# Designing a nanobody against a DUF2922 protein

The target is a DUF2922 domain-containing protein from Eubacteriales.

Target sequence: MPTATQKVVRLVFTVAGGGTFSMTLPSPRADLTQAEVEQVMDLLIEKNIFELPDGDLVAKRDAKIIETVTEDIFDPPVA

Starting nanobody, numbered sequentially: EVQVVESGGGLVQPGGSLRLSCAASGFSLLLARSEVAWYRQAPGNQHERVAIIDSDGSTEYPDSVKGRFTISRDNAKNTGYLQMNSLKSEDTAVYYCARILGLLTPSLRLDYWGQGTQVTVSS

Modelled complex:
């Protein structure tokens, strides 16, 4: 396979201390909607499962699907 | 907040039937993609999964209940059901509903459990 494609979803939150926190999740489902992503982010804020140095998650800031396409030009020699 | 509440338990004679309900609320889009599972636990035992239905309606049952128990779901009401037929004394247990939420990816999941409902099969 000369080409590989990988997707991740990156979520960005603001935190109580004024900065941001981001997390990246592998293999997102193909049929995600904005509303579903926002509900996940709201759930993560509500659950408060992270112990961040700058405080709790406060608000949603950004969410992106990031797709990386890797084209295989050549591989290392097999011994 | 996701809340899960079971109902429909009770006392029934061997050979009888019960229908359990699993009502859930909160984050409705996430609940629509959740799996619904029923577990049971008798005193002194580990809990045992007796049915699971995924978001597309596929089901699985262990041999101990296959053919007697049927799981279903109604996404419009955020409710799952377990129809239990041909009940036996060994089905006596507290039955728990679990909602298993996939969070954007298959690897990120959160489980929500109800309080349990008692099912007693006794002559």
């Amino acid at each position: 396979m000369p080409t590989a494609t990988q997707k991740v979803v990156r979520l960005v939150f603001t935190v109580a201390g004024g900065g941001t926190f981001s997390m990246t999740l592998p293999s997102p489902r193909a049929d995600l909607t904005q509303a579903e992503v926002e509900q996940v982010m709201d759930l993560l804020i509500e659950k408060n499962i992270f112990e961040l140095p700058d405080g709790d998650l406060v608000a949603k800031r950004d969410a992106k699907i990031i797709e990386t396409v890797t084209e295989d030009i050549f591989d290392p020699p097999v011994a | 907040e996701v809340q899960v509440v079971e109902s429909g338990g009770g006392l029934v004679q061997p050979g009888g039937s019960l229908r359990l309900s699993c009502a859930a609320s909160g984050f409705s889009l996430l609940l629509a993609r959740s799996e619904v599972a029923w577990y049971r636990q008798a005193p002194g035992n580990q809990h045992e999964r007796v049915a699971i239905i995924d978001s597309d309606g596929s089901t699985e049952y262990p041999d101990s209940v296959k053919g007697r128990f049927t799981i279903s779901r109604d996404n419009a009401k955020n409710t799952g059901y377990l129809q239990m037929n041909s009940l036996k004394s060994e089905d006596t247990a507290v039955y728990y509903c679990a909602r298993i939420l996939g969070l954007l990816t298959p690897s990120l999941r959160l489980d929500y459990w109800g309080q349990g409902t008692q099912v007693t099969v006794s002559s």

Every structure and outcome here is a computer prediction; no binding has been measured.

## Design 1

In the binder's CDR1, Leu29 touches target Ala35 and Gln39, while Arg33 forms salt bridges with target Asp31 and Glu36. Which way does binding move with p.Leu29Ile and p.Arg33Asn?

Prediction: Downward, so the starting sequence remains the baseline. No reliable pose emerges. Uncharged asparagine cannot keep the salt bridges, a plausible cause, though isoleucine may contribute.

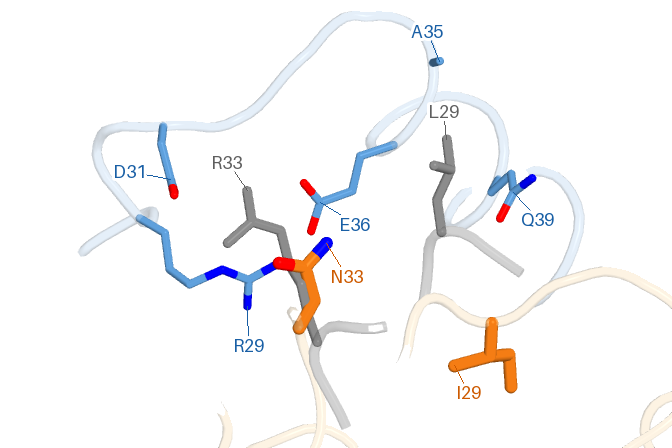
Edits p.Arg33Asn and p.Leu29Ile overlaid on the baseline pose near target Arg29, Asp31, Glu36 and Gln39, with old side chains gray, new ones orange and target residues blue. Here and below, any dashes link polar atoms that lie close in one sampled model; a bond that most other predictions lack is treated as absent in the text.

## Design 2

Binder Leu29 lies against the target helix, and Gly102 in CDR3 grazes target Arg29. Is p.Leu29Val with p.Gly102Lys beneficial, detrimental or neutral?

Prediction: Strongly beneficial; both edits enter the baseline. Binder Val29 and Leu30 gain contact with target Glu36, and binder Lys102 rests against target Arg29. New backbone hydrogen bonds reach target Gln39 and Arg29. Both loops may seat better, but neither edit can be credited alone.

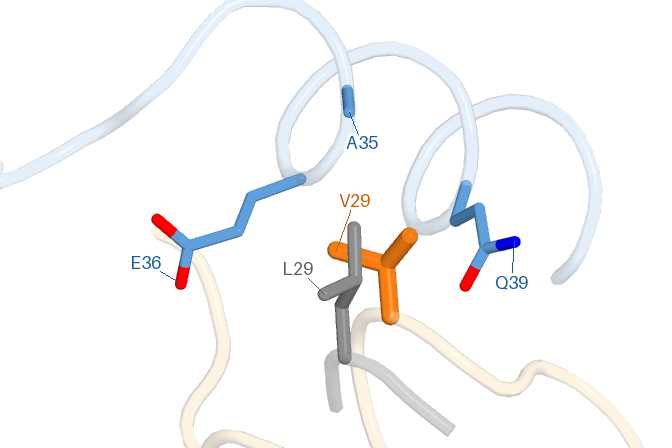
Edit p.Leu29Val beside target Ala35, Glu36 and Gln39.

## Design 3

Binder Phe27 covers target Gln39, Asp42, Leu43 and Glu46. Should we prioritize p.Phe27His?

Prediction: No; binding falls, and the baseline stands. Histidine keeps those neighbors and hydrogen-bonds to target Glu46, but CDR3 loses contacts with target Arg29. This helical surface may prefer the larger, nonpolar ring.

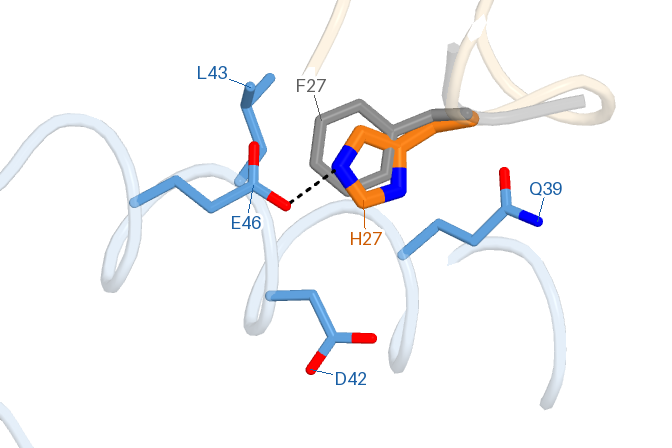
Edit p.Phe27His beside target Gln39, Asp42, Leu43 and Glu46.

## Design 4

Binder Pro106 leans on target Arg29, while Tyr112 skims target Leu43 and Lys47. In which direction do p.Pro106Asp and p.Tyr112Glu shift binding?

Prediction: Essentially neither; we keep the baseline. Binder Glu112 forms a salt bridge with target Lys47, but Asp106 scarcely reaches the target and some CDR1 packing disappears. Gains and losses may cancel.

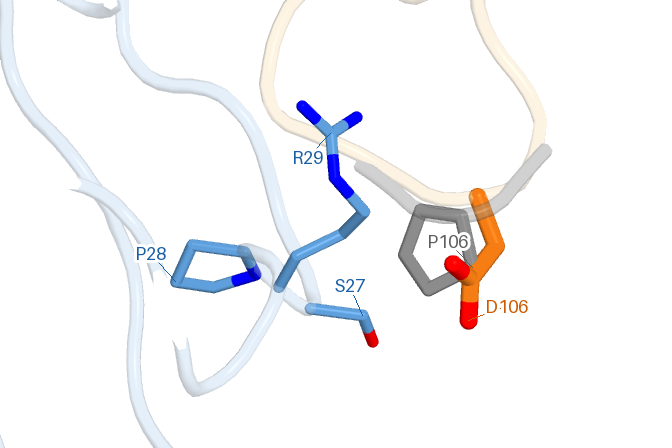
Edit p.Pro106Asp near target Ser27, Pro28 and Arg29.

## Design 5

Binder Leu103 makes a backbone hydrogen bond to target Arg29, and Tyr112 sits at the fringe of the interface. Which label fits p.Leu103Met with p.Tyr112Thr?

Prediction: Strongly detrimental; neither is kept. Without a dependable pose, contacts cannot tell us which edit is responsible.

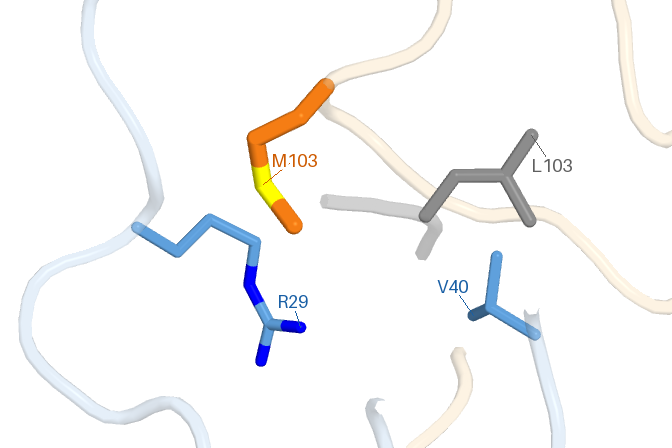
Edit p.Leu103Met overlaid on the baseline pose near target Arg29 and Val40.

## Design 6

Binder Phe27 spans the target helix, and the backbone of Leu103 holds target Arg29. Is p.Phe27Leu with p.Leu103Lys worth making?

Prediction: No; binding falls sharply, and the baseline stays. The binder finds no convincing placement. Losing the ring, bringing charge near the hydrophobic target Val40, or both could be responsible.

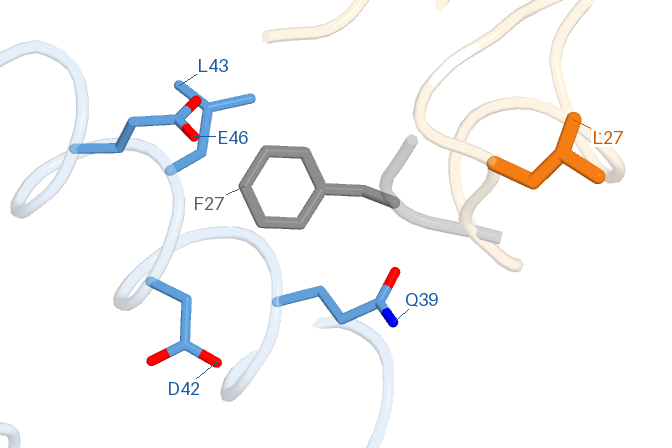
Edit p.Phe27Leu overlaid on the baseline pose near target Gln39, Asp42, Leu43 and Glu46.

## Design 7

Binder Thr105 touches target Ser27, and binder Leu108 touches target Leu25. Where does binding go with p.Thr105Ile and p.Leu108Ile?

Prediction: Downward; the baseline holds. Binder Ile105 now meets target Leu25, but Ile108 has no lasting contact. Branching closer to the backbone may spoil the fit at 108, although the edits are not separated.

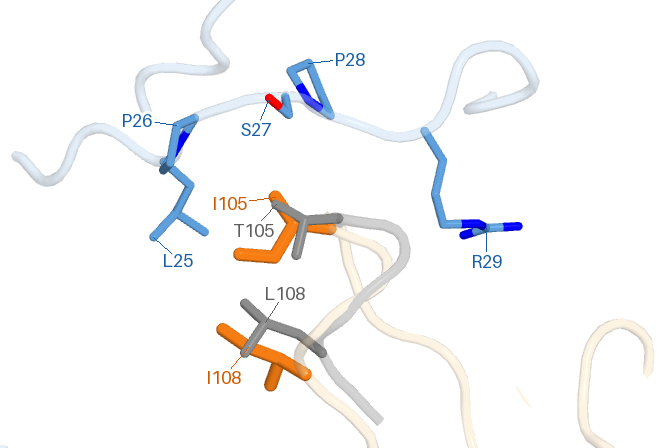
Edits p.Thr105Ile and p.Leu108Ile along target Leu25 through Arg29.

## Design 8

Binder Lys102 lies against target Arg29. Binder Leu104 fills a pocket of target Val9, Leu11, Leu25, Leu32, Val37 and Val40. Are p.Lys102Asp and p.Leu104Met together beneficial, detrimental or neutral?

Prediction: Strongly detrimental; both are dropped. Binder Asp102 gains a salt bridge to target Arg29, yet the pose shifts and Met104 misses target Val9 and Leu25. Poorer pocket filling may outweigh the attractive charge pair.

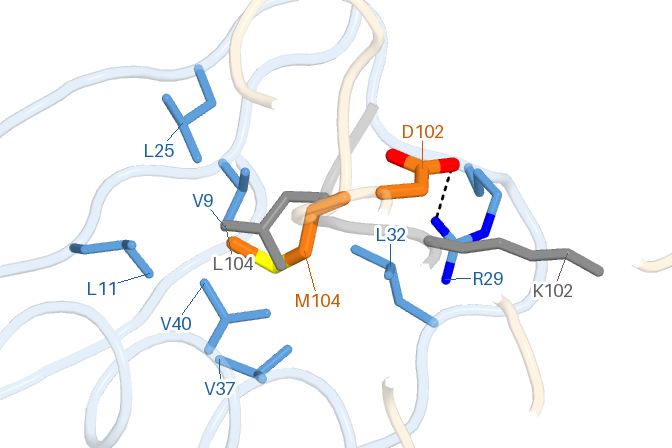
Edits p.Leu104Met and p.Lys102Asp among target Val9, Leu11, Leu25, Arg29 and Val40.

## Design 9

Binder Leu108 contacts Leu25 on a target strand. Does p.Leu108Trp deserve priority?

Prediction: Yes; binding rises, and this becomes the baseline. Tryptophan retains target Leu25 and reaches target Leu44, while binder Leu103 regains target Val40. The broad indole ring probably helps by covering hydrophobic surface from strand to helix.

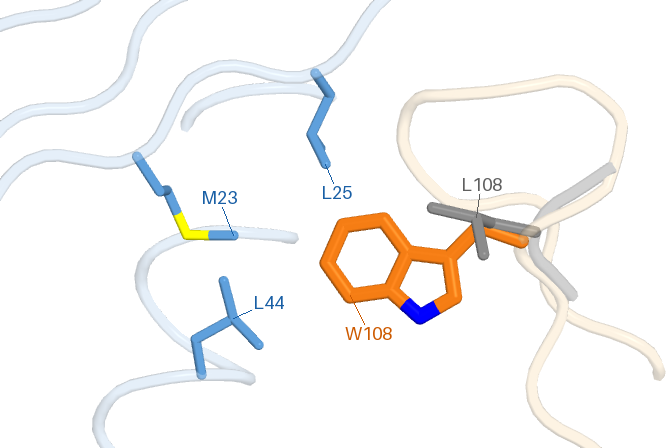
Edit p.Leu108Trp near target Met23, Leu25 and Leu44.

## Design 10

Binder Arg33 pairs with target Asp31 and Glu36, close to the like-charged target Arg29. Binder Leu103 touches target Val40. Which way do p.Arg33Lys and p.Leu103Met move binding?

Prediction: Upward; both join the baseline. Lysine preserves the salt bridges, and methionine extends to target Leu43. That added packing may help, but its share is not isolated. Methionine's acceptance here suggests that Design 5 suffers from p.Tyr112Thr or from its different background.

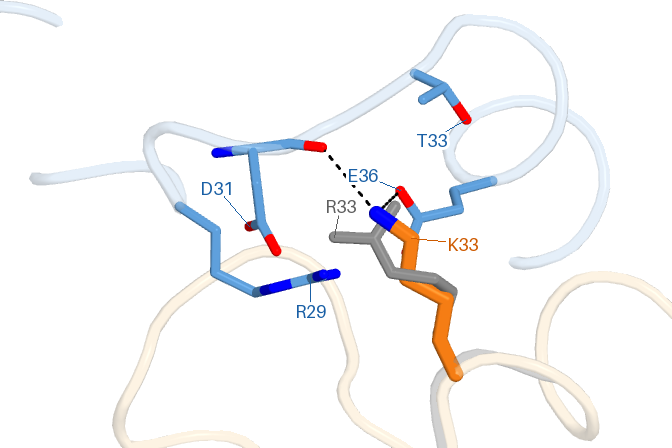
Edit p.Arg33Lys near target Arg29, Asp31, Thr33 and Glu36.

## Design 11

Binder Val29 meets target Ala35, Glu36 and Gln39; binder Met103 meets target Val40 and Leu43. How would you label p.Val29Ala with p.Met103Leu?

Prediction: Roughly neutral; the baseline is unchanged. The new residues give up packing against target Gln39 and Leu43, respectively, but keep their backbone hydrogen bonds. A new one from binder Lys102 to target Arg29 may compensate.

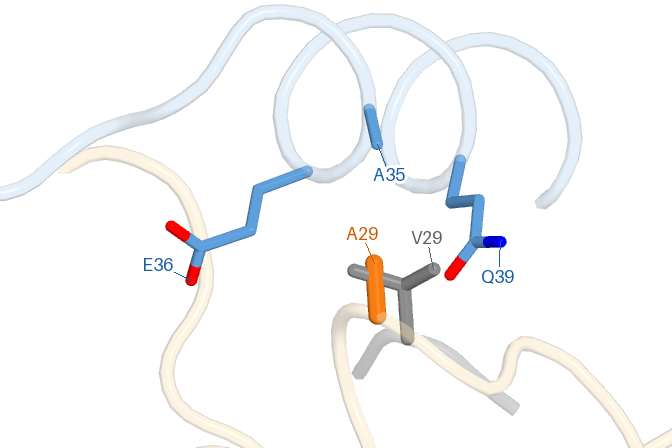
Edit p.Val29Ala beside target Ala35, Glu36 and Gln39.

## Design 12

Binder Leu110 rests on target Leu43 and Lys47, and binder Tyr112 now also touches that lysine. Should we prioritize p.Leu110Ser with p.Tyr112Glu?

Prediction: No; binding drops steeply, so neither is carried forward. No trustworthy pose remains. Because Design 4 tolerates glutamate at 112, suspicion falls on the small, polar serine, which would uncover hydrophobic surface.

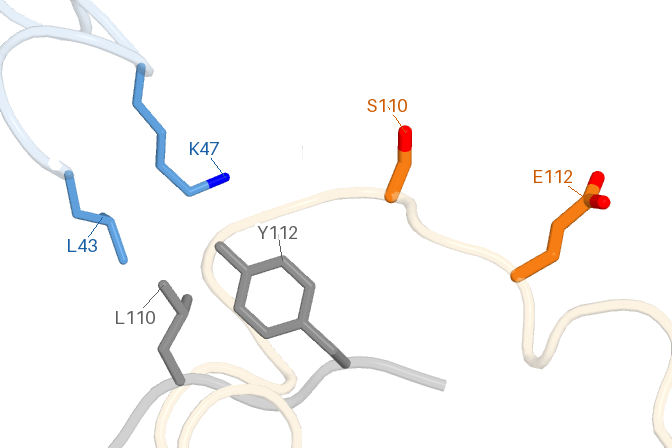
Edits p.Leu110Ser and p.Tyr112Glu overlaid on the baseline pose near target Leu43 and Lys47.

## Design 13

Binder Glu35 has no persistent target contact, whereas Met103 touches target Val40 and Leu43. In which direction does binding change with p.Glu35Asp and p.Met103Leu?

Prediction: Downward; we retain the baseline. Aspartate also stays off the target, and leucine again misses target Leu43. Design 11 absorbs that same loss, so contacts do not fully explain this decline.

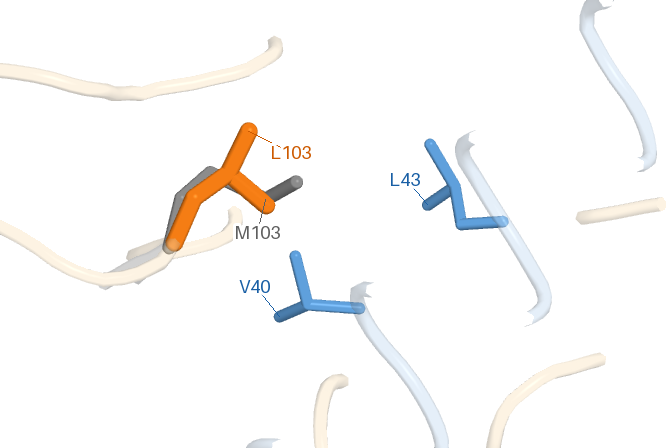
Edit p.Met103Leu beside target Val40 and Leu43.

## Design 14

Binder Leu104 occupies the hydrophobic pocket, its backbone hydrogen-bonded to that of target Arg29. Is p.Leu104Asn beneficial, detrimental or neutral?

Prediction: Strongly detrimental; leucine stays. The complex has no credible arrangement. Asparagine is roughly leucine-shaped, but burying its amide among valines and leucines would probably cost hydrogen bonds to water without replacing them.

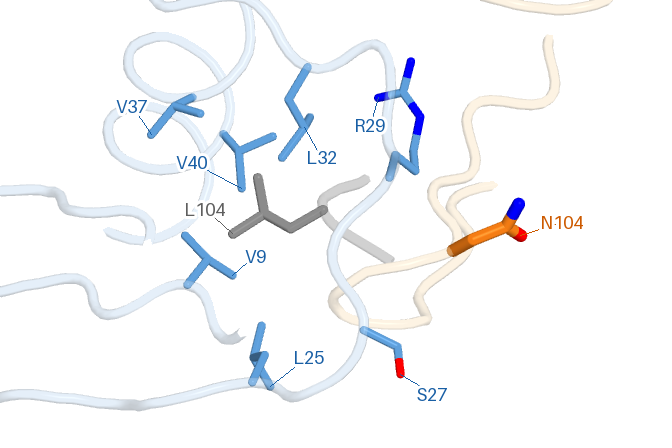
Edit p.Leu104Asn overlaid on the baseline pose among target Val9, Leu25, Leu32, Val37 and Val40.

## Design 15

Binder Ser28 hydrogen-bonds through its backbone to target Gln39, and binder Leu110 contacts target Leu43 and Lys47. Should p.Ser28Thr with p.Leu110Ile take priority?

Prediction: No particular reason; binding is about the same, and the baseline stays. Threonine keeps the backbone bond, while isoleucine keeps target Lys47 but loses Leu43. Remaining hydrophobic at 110 may matter more than exact shape.

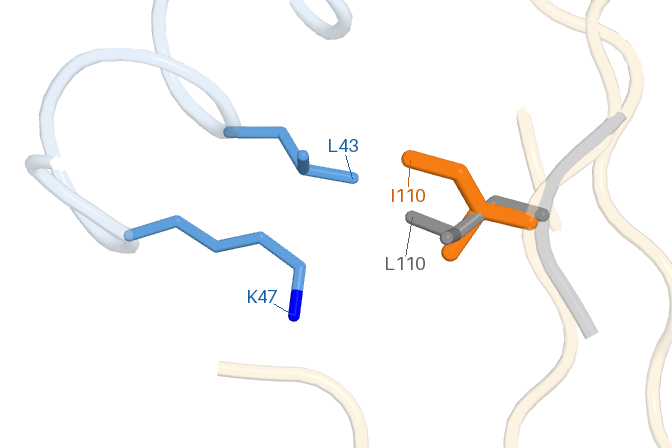
Edit p.Leu110Ile beside target Leu43 and Lys47.

## Design 16

Binder Leu101 only brushes target Leu43. Which way does p.Leu101Trp send binding?

Prediction: Far downward; the edit is discarded. Tryptophan settles against target Leu43, but binder Met103 loses its own contact there. The bulky ring may crowd its neighbors or distort CDR3.

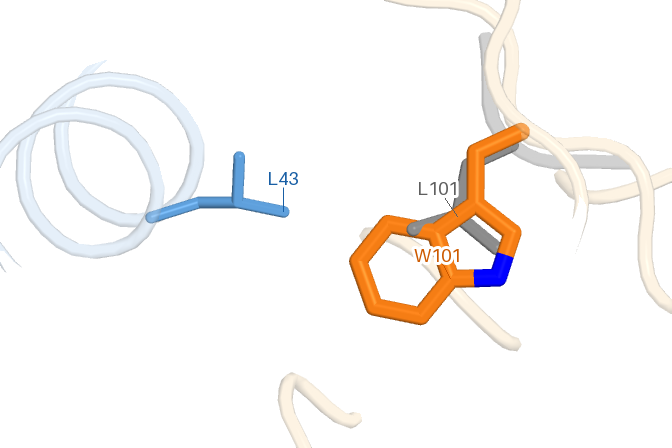
Edit p.Leu101Trp beside target Leu43.

## What does this target want?

The best is Design 10, carrying p.Leu29Val, p.Arg33Lys, p.Gly102Lys, p.Leu103Met and p.Leu108Trp. Its predicted binding is far better than that of the starting nanobody.

Final sequence: EVQVVESGGGLVQPGGSLRLSCAASGFSVLLAKSEVAWYRQAPGNQHERVAIIDSDGSTEYPDSVKGRFTISRDNAKNTGYLQMNSLKSEDTAVYYCARILKMLTPSWRLDYWGQGTQVTVSS

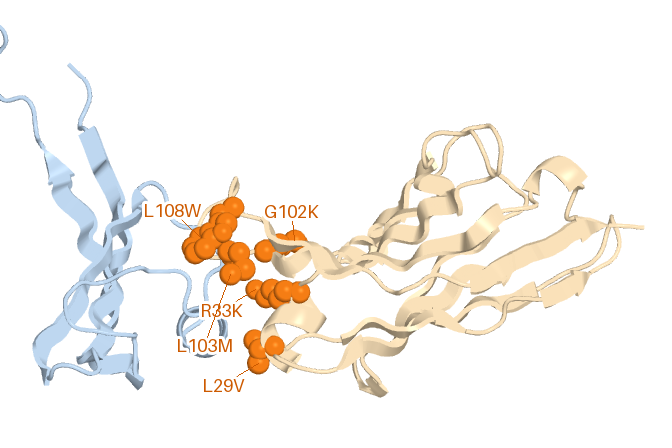
The final complex, with the target pale blue, the binder pale orange and side chains that differ from the start as orange spheres.

The predictions favor a hydrophobic CDR3 surface. Binder Leu104 fills the pocket, Trp108 spans target Leu25 and Leu44, and Met103 covers target Val40 and Leu43. Leucine or isoleucine suits binder position 110, and binder Lys102 lies along target Arg29.

In CDR1, they favor phenylalanine at 27, a compact nonpolar residue at 29, and a positive charge at 33 facing target Asp31 and Glu36. Backbone hydrogen bonds from binder residues 28 to 30 hold target Gln39.

They argue against histidine at binder position 27, a polar residue at 104 and tryptophan at 101. Paired edits also caution against removing the charge at 33, adding one at 103, or placing small polar residues at 110 or 112. A new hydrogen bond or salt bridge does not ensure better predicted binding when existing packing is lost.